The target was a bacterial DUF4440 domain-containing protein.

Target sequence: MEQTIIDLSKNKWDWMRERRLEELSNLFHEKAVFVHMGATFSKNEELDVLKSGSILYKNADIQETSVQIIGSTAILLNKIRLVAVVGGNEVTNPFVVTEVYVLQEDQWKLGSMSFTKLLVP

Starting minibinder sequence: QPPPVSDEERIELIIEVRRLASAAENGDISPPEFERRFEALRPPARHAGLREVAEQLERAFRRFR

Predicted structure:
Amino acid sequence: MEQTIIDLSKNKWDWMRERRLEELSNLFHEKAVFVHMGATFSKNEELDVLKSGSILYKNADIQETSVQIIGSTAILLNKIRLVAVVGGNEVTNPFVVTEVYVLQEDQWKLGSMSFTKLLVP
Amino acid sequence: QPPPVSDEERIELIIEVRRLASAAENGDISPPEFERRFEALRPPARHAGLREVAEQLERAFRRFR
Repeated sequence: MEQTIIDLSKNKWDWMRERRLEELSNLFHEKAVFVHMGATFSKNEELDVLKSGSILYKNADIQETSVQIIGSTAILLNKIRLVAVVGGNEVTNPFVVTEVYVLQEDQWKLGSMSFTKLLVP
Repeated sequence: QPPPVSDEERIELIIEVRRLASAAENGDISPPEFERRFEALRPPARHAGLREVAEQLERAFRRFR
């Protein structure tokens, strides 16, 4: 169901903002991979940068959302304006964020999230 | 004067600092290799204005020594 995926993604952004590590760990598949503009993080590294405060997600303004469900895989795209604190510096950037969910034992788990920075010529 | 540091470069520096800290915490790195990587990361982290990350790196160094 597309709405289930949309709701999970909204919860994920809230949990990231609130640094709710247990909820995020439960959502993230054990094999999840994360791409931050070319740098690839494991699940544990993604949680670690949030735990240490090295990356904080202050506000994700979701502007557009699309979902494609392909069998047991769901691909969600969020166009966002993200206010983040990166290494202690607040930055604002536009992204399309790809979120890949996989159905495992009747639960949708996040298998990948990728931040693609929008560039303006 | 060095060029401005991109968001991409900041993310790469952050993850490398966290990986070094984790290796030290887990005992997965020798003291000479830690010092070599620490000295390689210290100047660019300071230049990038990553104050909190630079402080994390300094604390890891003091504990590891």

All structures and binding outcomes described here were computed, and none was measured.

When R to T at position 18 was introduced into the starting design, the predicted verdict for binding was impairment. In the binder's first helix, R18 had formed a salt bridge with target D48 and rested against target S52, whereas T18 met only target V49. Threonine is short and uncharged, so the lost reach and charge pairing probably explained the decline. The starting design remained the running best.

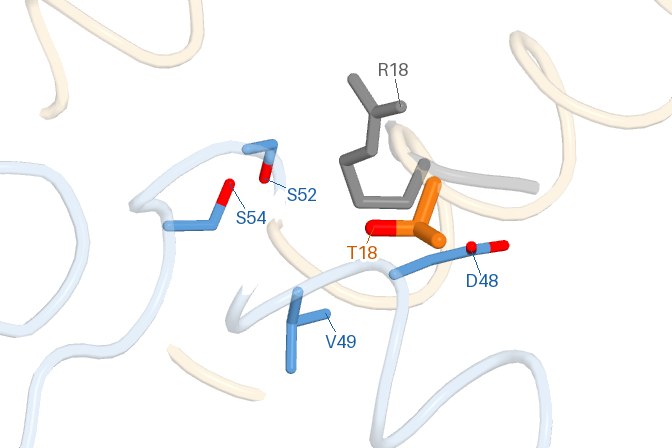
R to T at binder position 18 is shown with target D48, V49, S52 and S54, with the old side chain gray, the new one orange and target residues blue. Here and below, any dashes link polar atoms that lie close in one sampled model; a bond that most other predictions lack is treated as absent in the text.

R to K at position 51, when placed in the running best, left predicted binding about where it was. Both side chains, in the binder's third helix, only grazed target G87. The substitution preserved the positive charge at a peripheral site and was not carried forward.

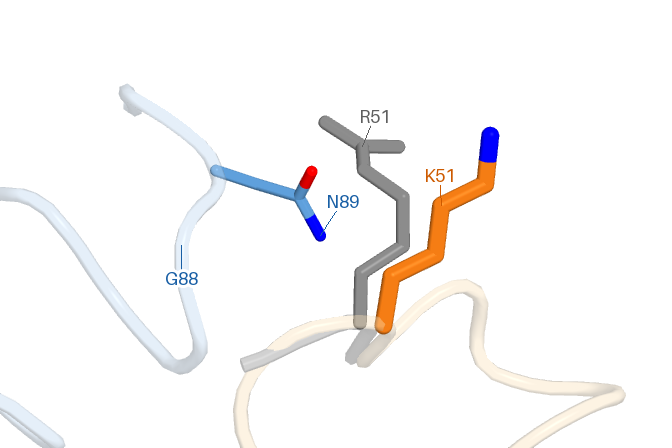
R to K at binder position 51 is shown near target G88 and N89.

The next candidate combined R to E at position 19, E to I at 52, V to I at 53 and Q to S at 56. Its predicted hold on the target was far looser, and it could not be docked reliably. Binder R19 had hydrogen-bonded to the backbone of target T40 and formed a salt bridge with target E45, which a glutamate would be expected to repel. Binder Q56 had hydrogen-bonded to target S54 and the backbone of target S52, perhaps beyond a serine's reach. Positions 52 and 53 had made only glancing contact. No substitution could be blamed individually, and all were discarded.

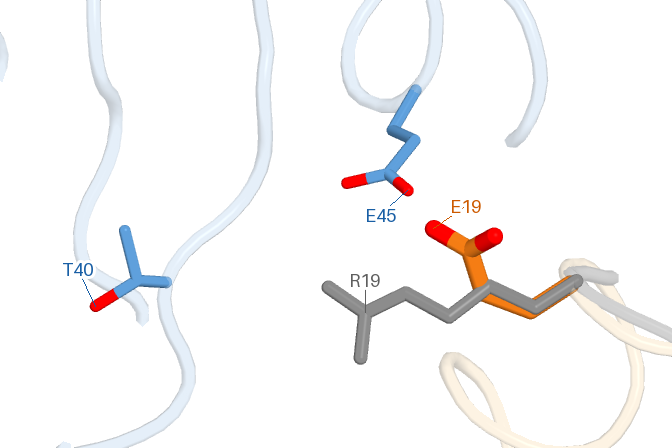
R to E at binder position 19 is shown with target T40 and E45, with the variant laid onto the earlier design's pose.

With D to I at position 7, I to S at 14, E to L at 52 and Q to Y at 56, the computed verdict was severe impairment. No dependable binding arrangement emerged. Binder D7 had touched target M37, hydrogen-bonded to N93 and paired with K117, while binder I14 had lain against target V86. The set removed a charge pair, shrank a hydrophobic side chain and put a bulky ring in place of the hydrogen-bonding Q56. Any of these might have contributed, and the running best stood.

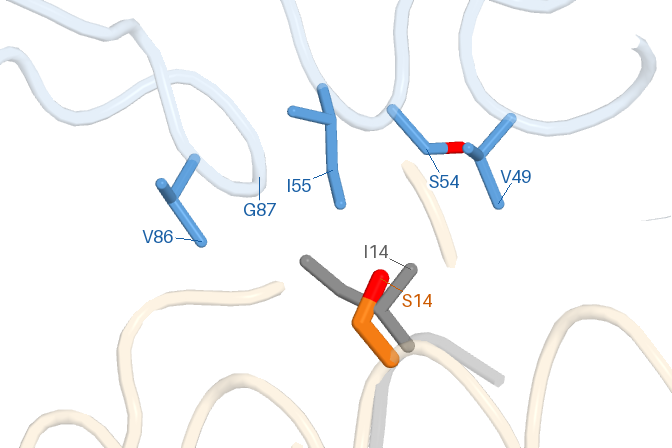
I to S at binder position 14 is shown with target V49, S54, I55, V86 and G87, with the variant laid onto the earlier design's pose.

I to N at position 15 and L to Q at 50, placed together in the running best, shifted predicted binding very unfavorably. Binder I15 had nestled against target F41 and E45, and L50, in a binder loop, against target G87. Both became polar amides, which are costly to bury without hydrogen-bond partners. That was a plausible cause, although the complex was too uncertain to show new contacts. The pair was dropped.

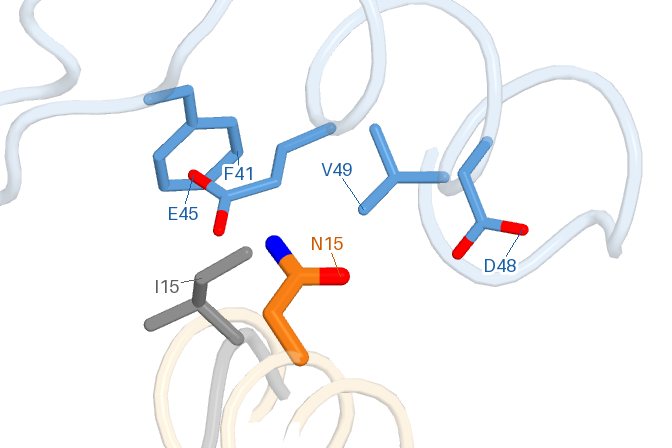
I to N at binder position 15 is shown with target F41, E45, D48 and V49, with the variant laid onto the earlier design's pose.

Another candidate carried I to A at position 14 and L to N at 50. Its modelled grip was far looser, with no trustworthy placement on the target. The original side chains had covered the neighboring target residues V86 and G87. Smaller replacements probably left this patch poorly covered, though their separate effects were unknown. Neither was retained.

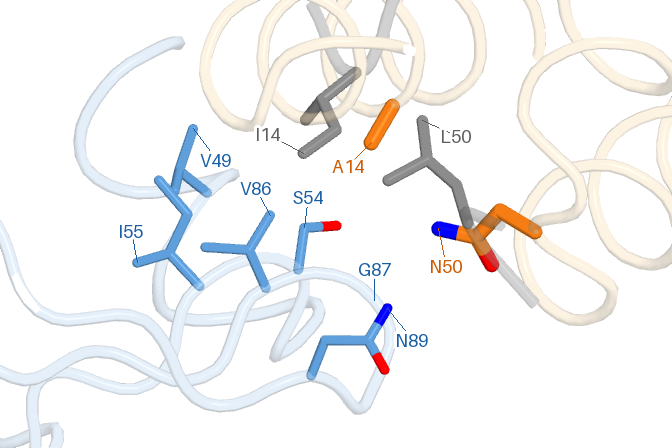
I to A at binder position 14 and L to N at 50 are shown with target V49, S54, I55, V86, G87 and N89.

When A to V at position 54 was introduced, the predicted verdict was improvement. Neither residue at this site in the third helix made persistent contact with the target, so the contacts did not explain the gain. Valine may have altered packing within the binder. This candidate became the running best.

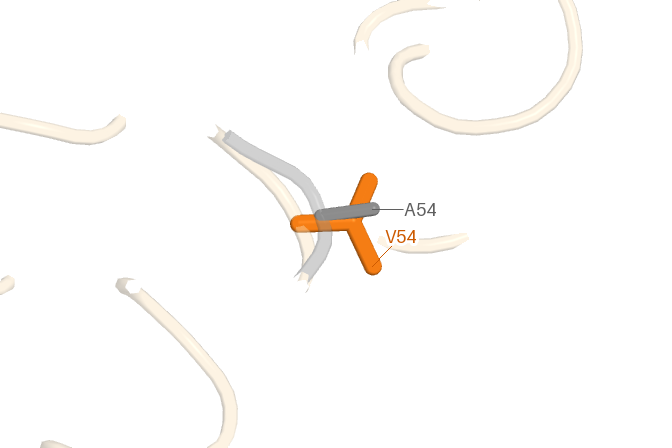
A to V at binder position 54 is shown, with no target residue close enough to be drawn.

R to M at position 19 and E to L at 52, when added to the running best, moved computed binding sharply in the unfavorable direction. The binder's placement became uncertain. Methionine kept much of arginine's length but could neither pair with target E45 nor donate a side-chain hydrogen bond to the backbone of target T40. Since binder E52 had only brushed target G88, the loss of R19 was the likelier cause, though it was not isolated. Both substitutions were set aside.

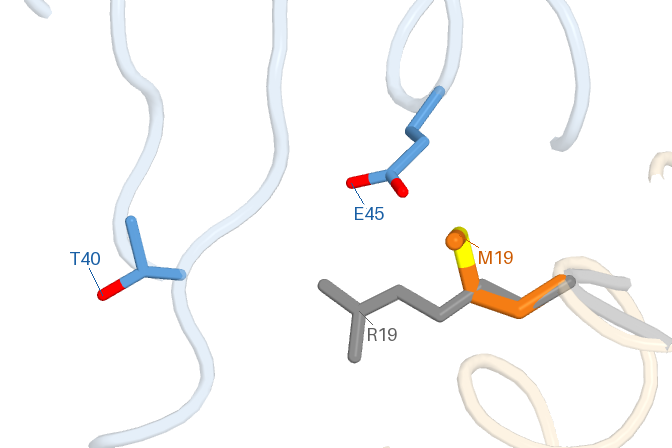
R to M at binder position 19 is shown with target T40 and E45, with the variant laid onto the earlier design's pose.

The substitution I to V at position 15 loosened the predicted hold. Isoleucine had reached both target F41 and E45, while valine, one carbon smaller, kept only F41. Hydrophobic character alone therefore seemed insufficient here, and the side chain apparently also had to fill the space toward E45. I15 was kept.

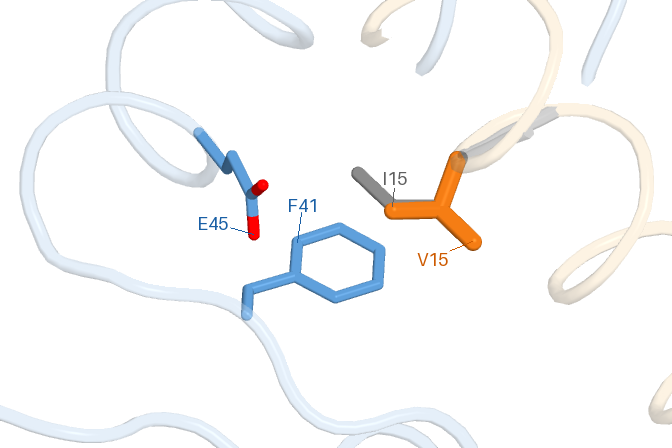
I to V at binder position 15 is shown with target F41 and E45.

For I to F at position 14, I to A at 15, R to Q at 19 and A to L at 48, the modelled verdict was heavy impairment. No credible complex was obtained. The set enlarged the residue facing target V86, truncated the one facing target F41 and removed the charge opposite target E45. It also added bulk in the second helix, where binder A48 had skimmed target N89. Crowding, a cavity or the lost salt bridge could each have mattered, and the running best was unchanged.

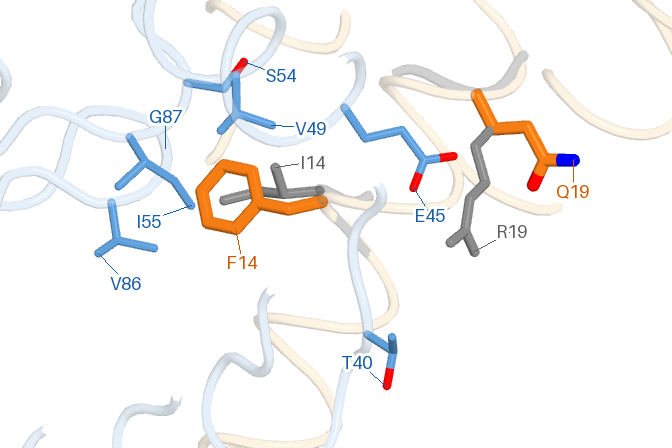
R to Q at binder position 19 and I to F at 14 are shown with target T40, E45, V49, S54, I55, V86 and G87, with the variant laid onto the earlier design's pose.

P to D at position 4 and D to L at 7, placed in the running best, shifted predicted binding favorably. Position 4, in the binder's opening loop, had no lasting target contact in either form. L7 gave up the aspartate's hydrogen bond to target N93 and salt bridge with target K117, but kept target M37 and added V86. Binder I11 also gained contact with target H36. Hydrophobic packing may have outweighed the lost polar bonds, although a contribution from D4 could not be excluded. Both substitutions were carried forward.

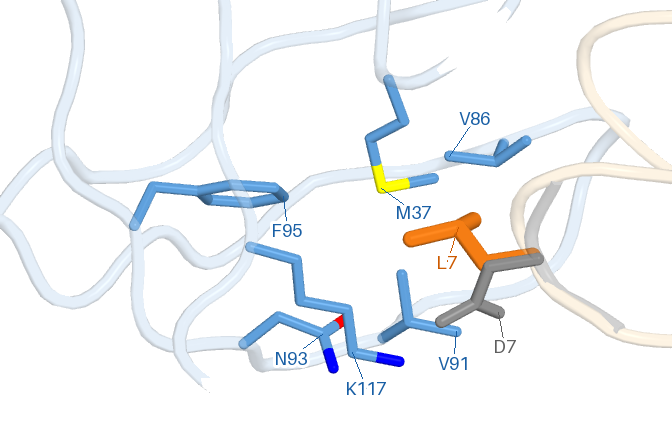
D to L at binder position 7 is shown with target M37, V86, V91, N93, F95 and K117.

The substitution R to K at position 18 made the computed hold looser. In the running best, R18 paired with target D48 and leaned on target S52 and S54. Lysine kept the salt bridge, touched target V49 and hydrogen-bonded to target S52, but no longer met S54. Binder Q56 also lost its hydrogen bond to the backbone of target S52. Taken with the threonine result, this suggested that arginine's length and broad, flat end mattered as well as its charge. R18 stayed.

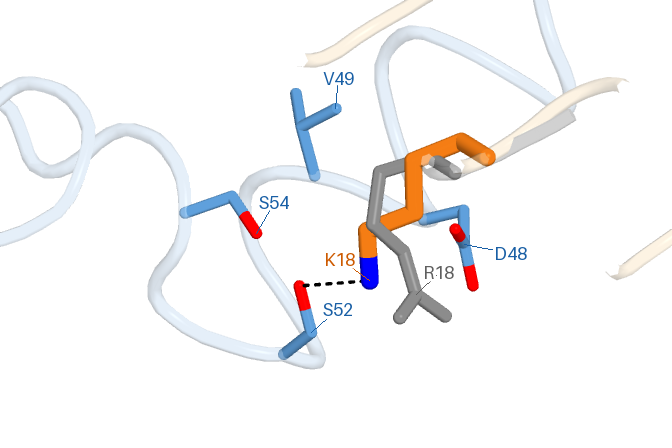
R to K at binder position 18 is shown with target D48, V49, S52 and S54.

When L to M at position 7 was introduced, the predicted verdict was impairment. Methionine retained target M37 and V86 and extended to V91, so lost contacts did not account for the result. Its more flexible chain may have been costlier to fix in place than leucine's. L7 remained in the running best.

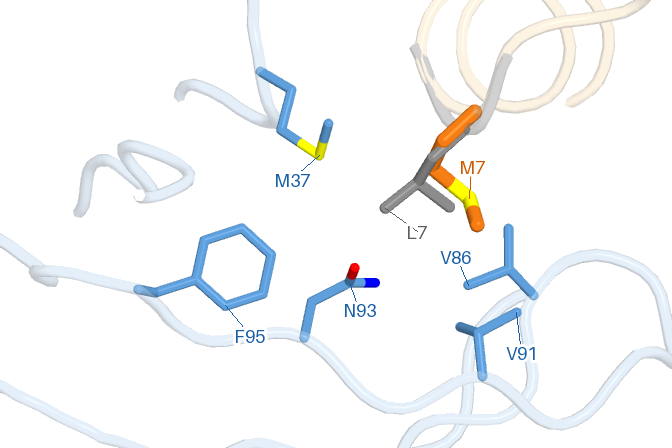
L to M at binder position 7 is shown with target M37, V86, V91, N93 and F95.

E to Q at position 39, R to Q at 51, E to V at 52 and R to Q at 65, added together, moved modelled binding in the favorable direction. Positions 39 and 65 stayed clear of steady target contact, and Q51 lightly touched target G87. Where binder E52 had only brushed target G88, V52 settled against both G87 and G88, and binder I14 gained target I55. Glycines leave their backbone exposed, which may have suited a compact nonpolar neighbor. Credit could not be divided among the substitutions, and the whole set entered the running best.

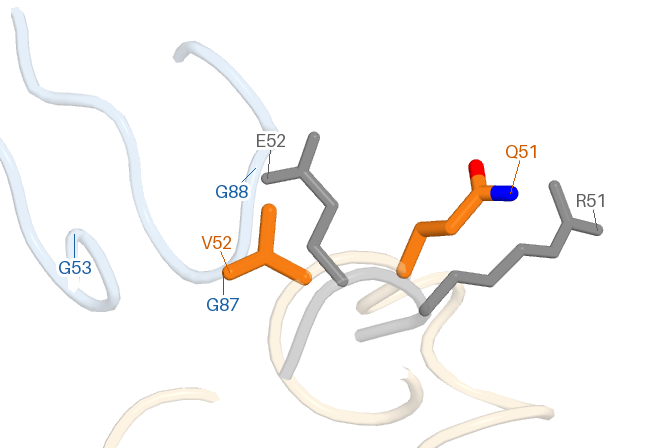
E to V at binder position 52 and R to Q at 51 are shown with target G53, G87 and G88.

A further candidate combined Q to N at position 1, L to Y at 7, E to D at 12 and R to M at 18. Its predicted hold was far looser, and its position on the target was unresolved. Binder Q1 and E12, both now shortened, had touched target N89 and, faintly, A39. Tyrosine may have crowded target M37 and V86, and methionine could not form the salt bridge with target D48. These effects were not separable, and the candidate was rejected.

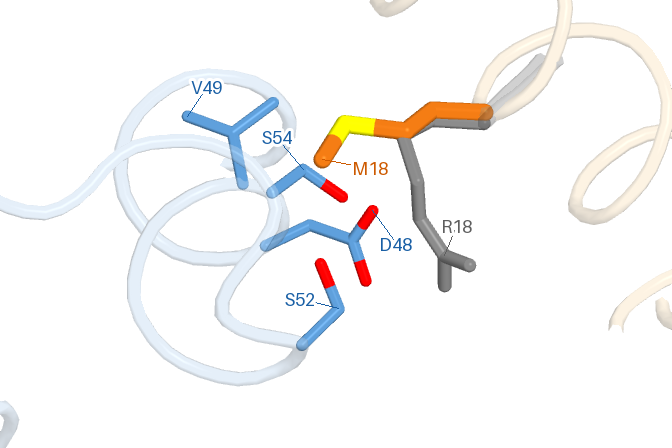
R to M at binder position 18 is shown with target D48, V49, S52 and S54, with the variant laid onto the earlier design's pose.

With E to P at position 8 and I to L at 15, the computed verdict was impairment. Binder P8 still met target M37, and L15 still met target F41 and E45, but binder I14 lost target I55. Proline may have distorted the first helix, or leucine's different branching may have shifted its seating. Neither substitution was kept.

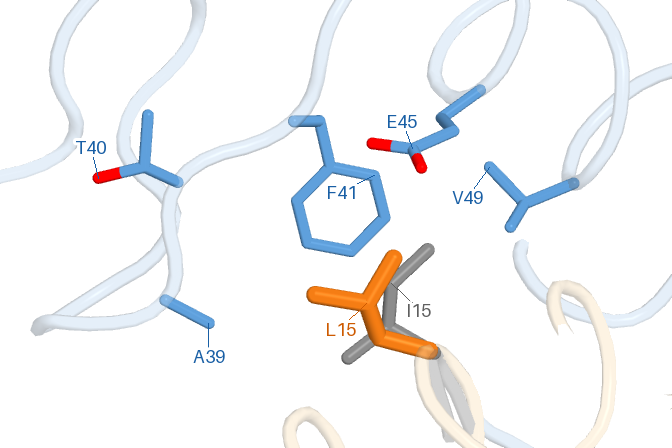
I to L at binder position 15 is shown with target A39, T40, F41, E45 and V49.

The best design overall carried P to D at position 4, D to L at 7, E to Q at 39, R to Q at 51, E to V at 52, A to V at 54 and R to Q at 65. It was predicted to bind far better than the starting design, with a confidently modelled interface.

Final sequence: QPPDVSLEERIELIIEVRRLASAAENGDISPPEFERRFQALRPPARHAGLQVVVEQLERAFRRFQ

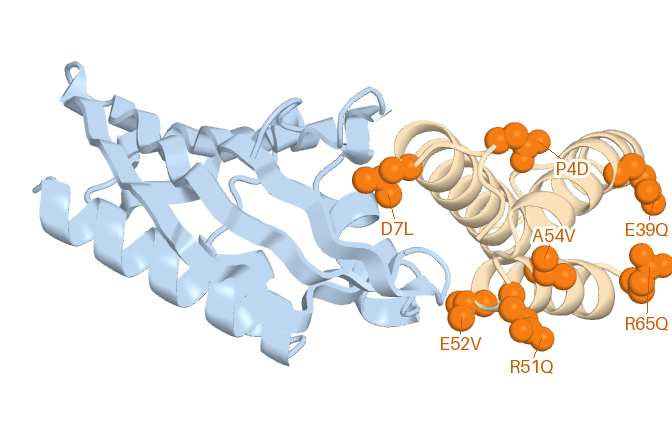
The whole final complex is shown with the target pale blue, the binder pale orange and the side chains that differ from the start as orange spheres.

The predictions favored a first helix presenting aliphatic side chains: L7 against target M37 and V86, I11 against target H36 and F41, I14 against target I55, V86 and G87, and I15 against target F41 and E45. Beside these, they favored arginine at 18, facing target D48, and at 19, facing target E45 and the T40 backbone. In the favored design, binder L50 and V52 covered the target's G87–G88 loop, the backbone of binder G49 hydrogen-bonded to target N89, and binder Q56 hydrogen-bonded to target S52 and S54.

Single substitutions argued against methionine at 7, valine at 15, and threonine or lysine at 18. Evidence from combined substitutions was less specific, but disfavored removing the positive charge at 19, placing small or polar residues at 14, 15 or 50, and replacing Q56. Overall, the predictions favored closely fitted nonpolar side chains flanked by arginines that reached the target's acidic helix.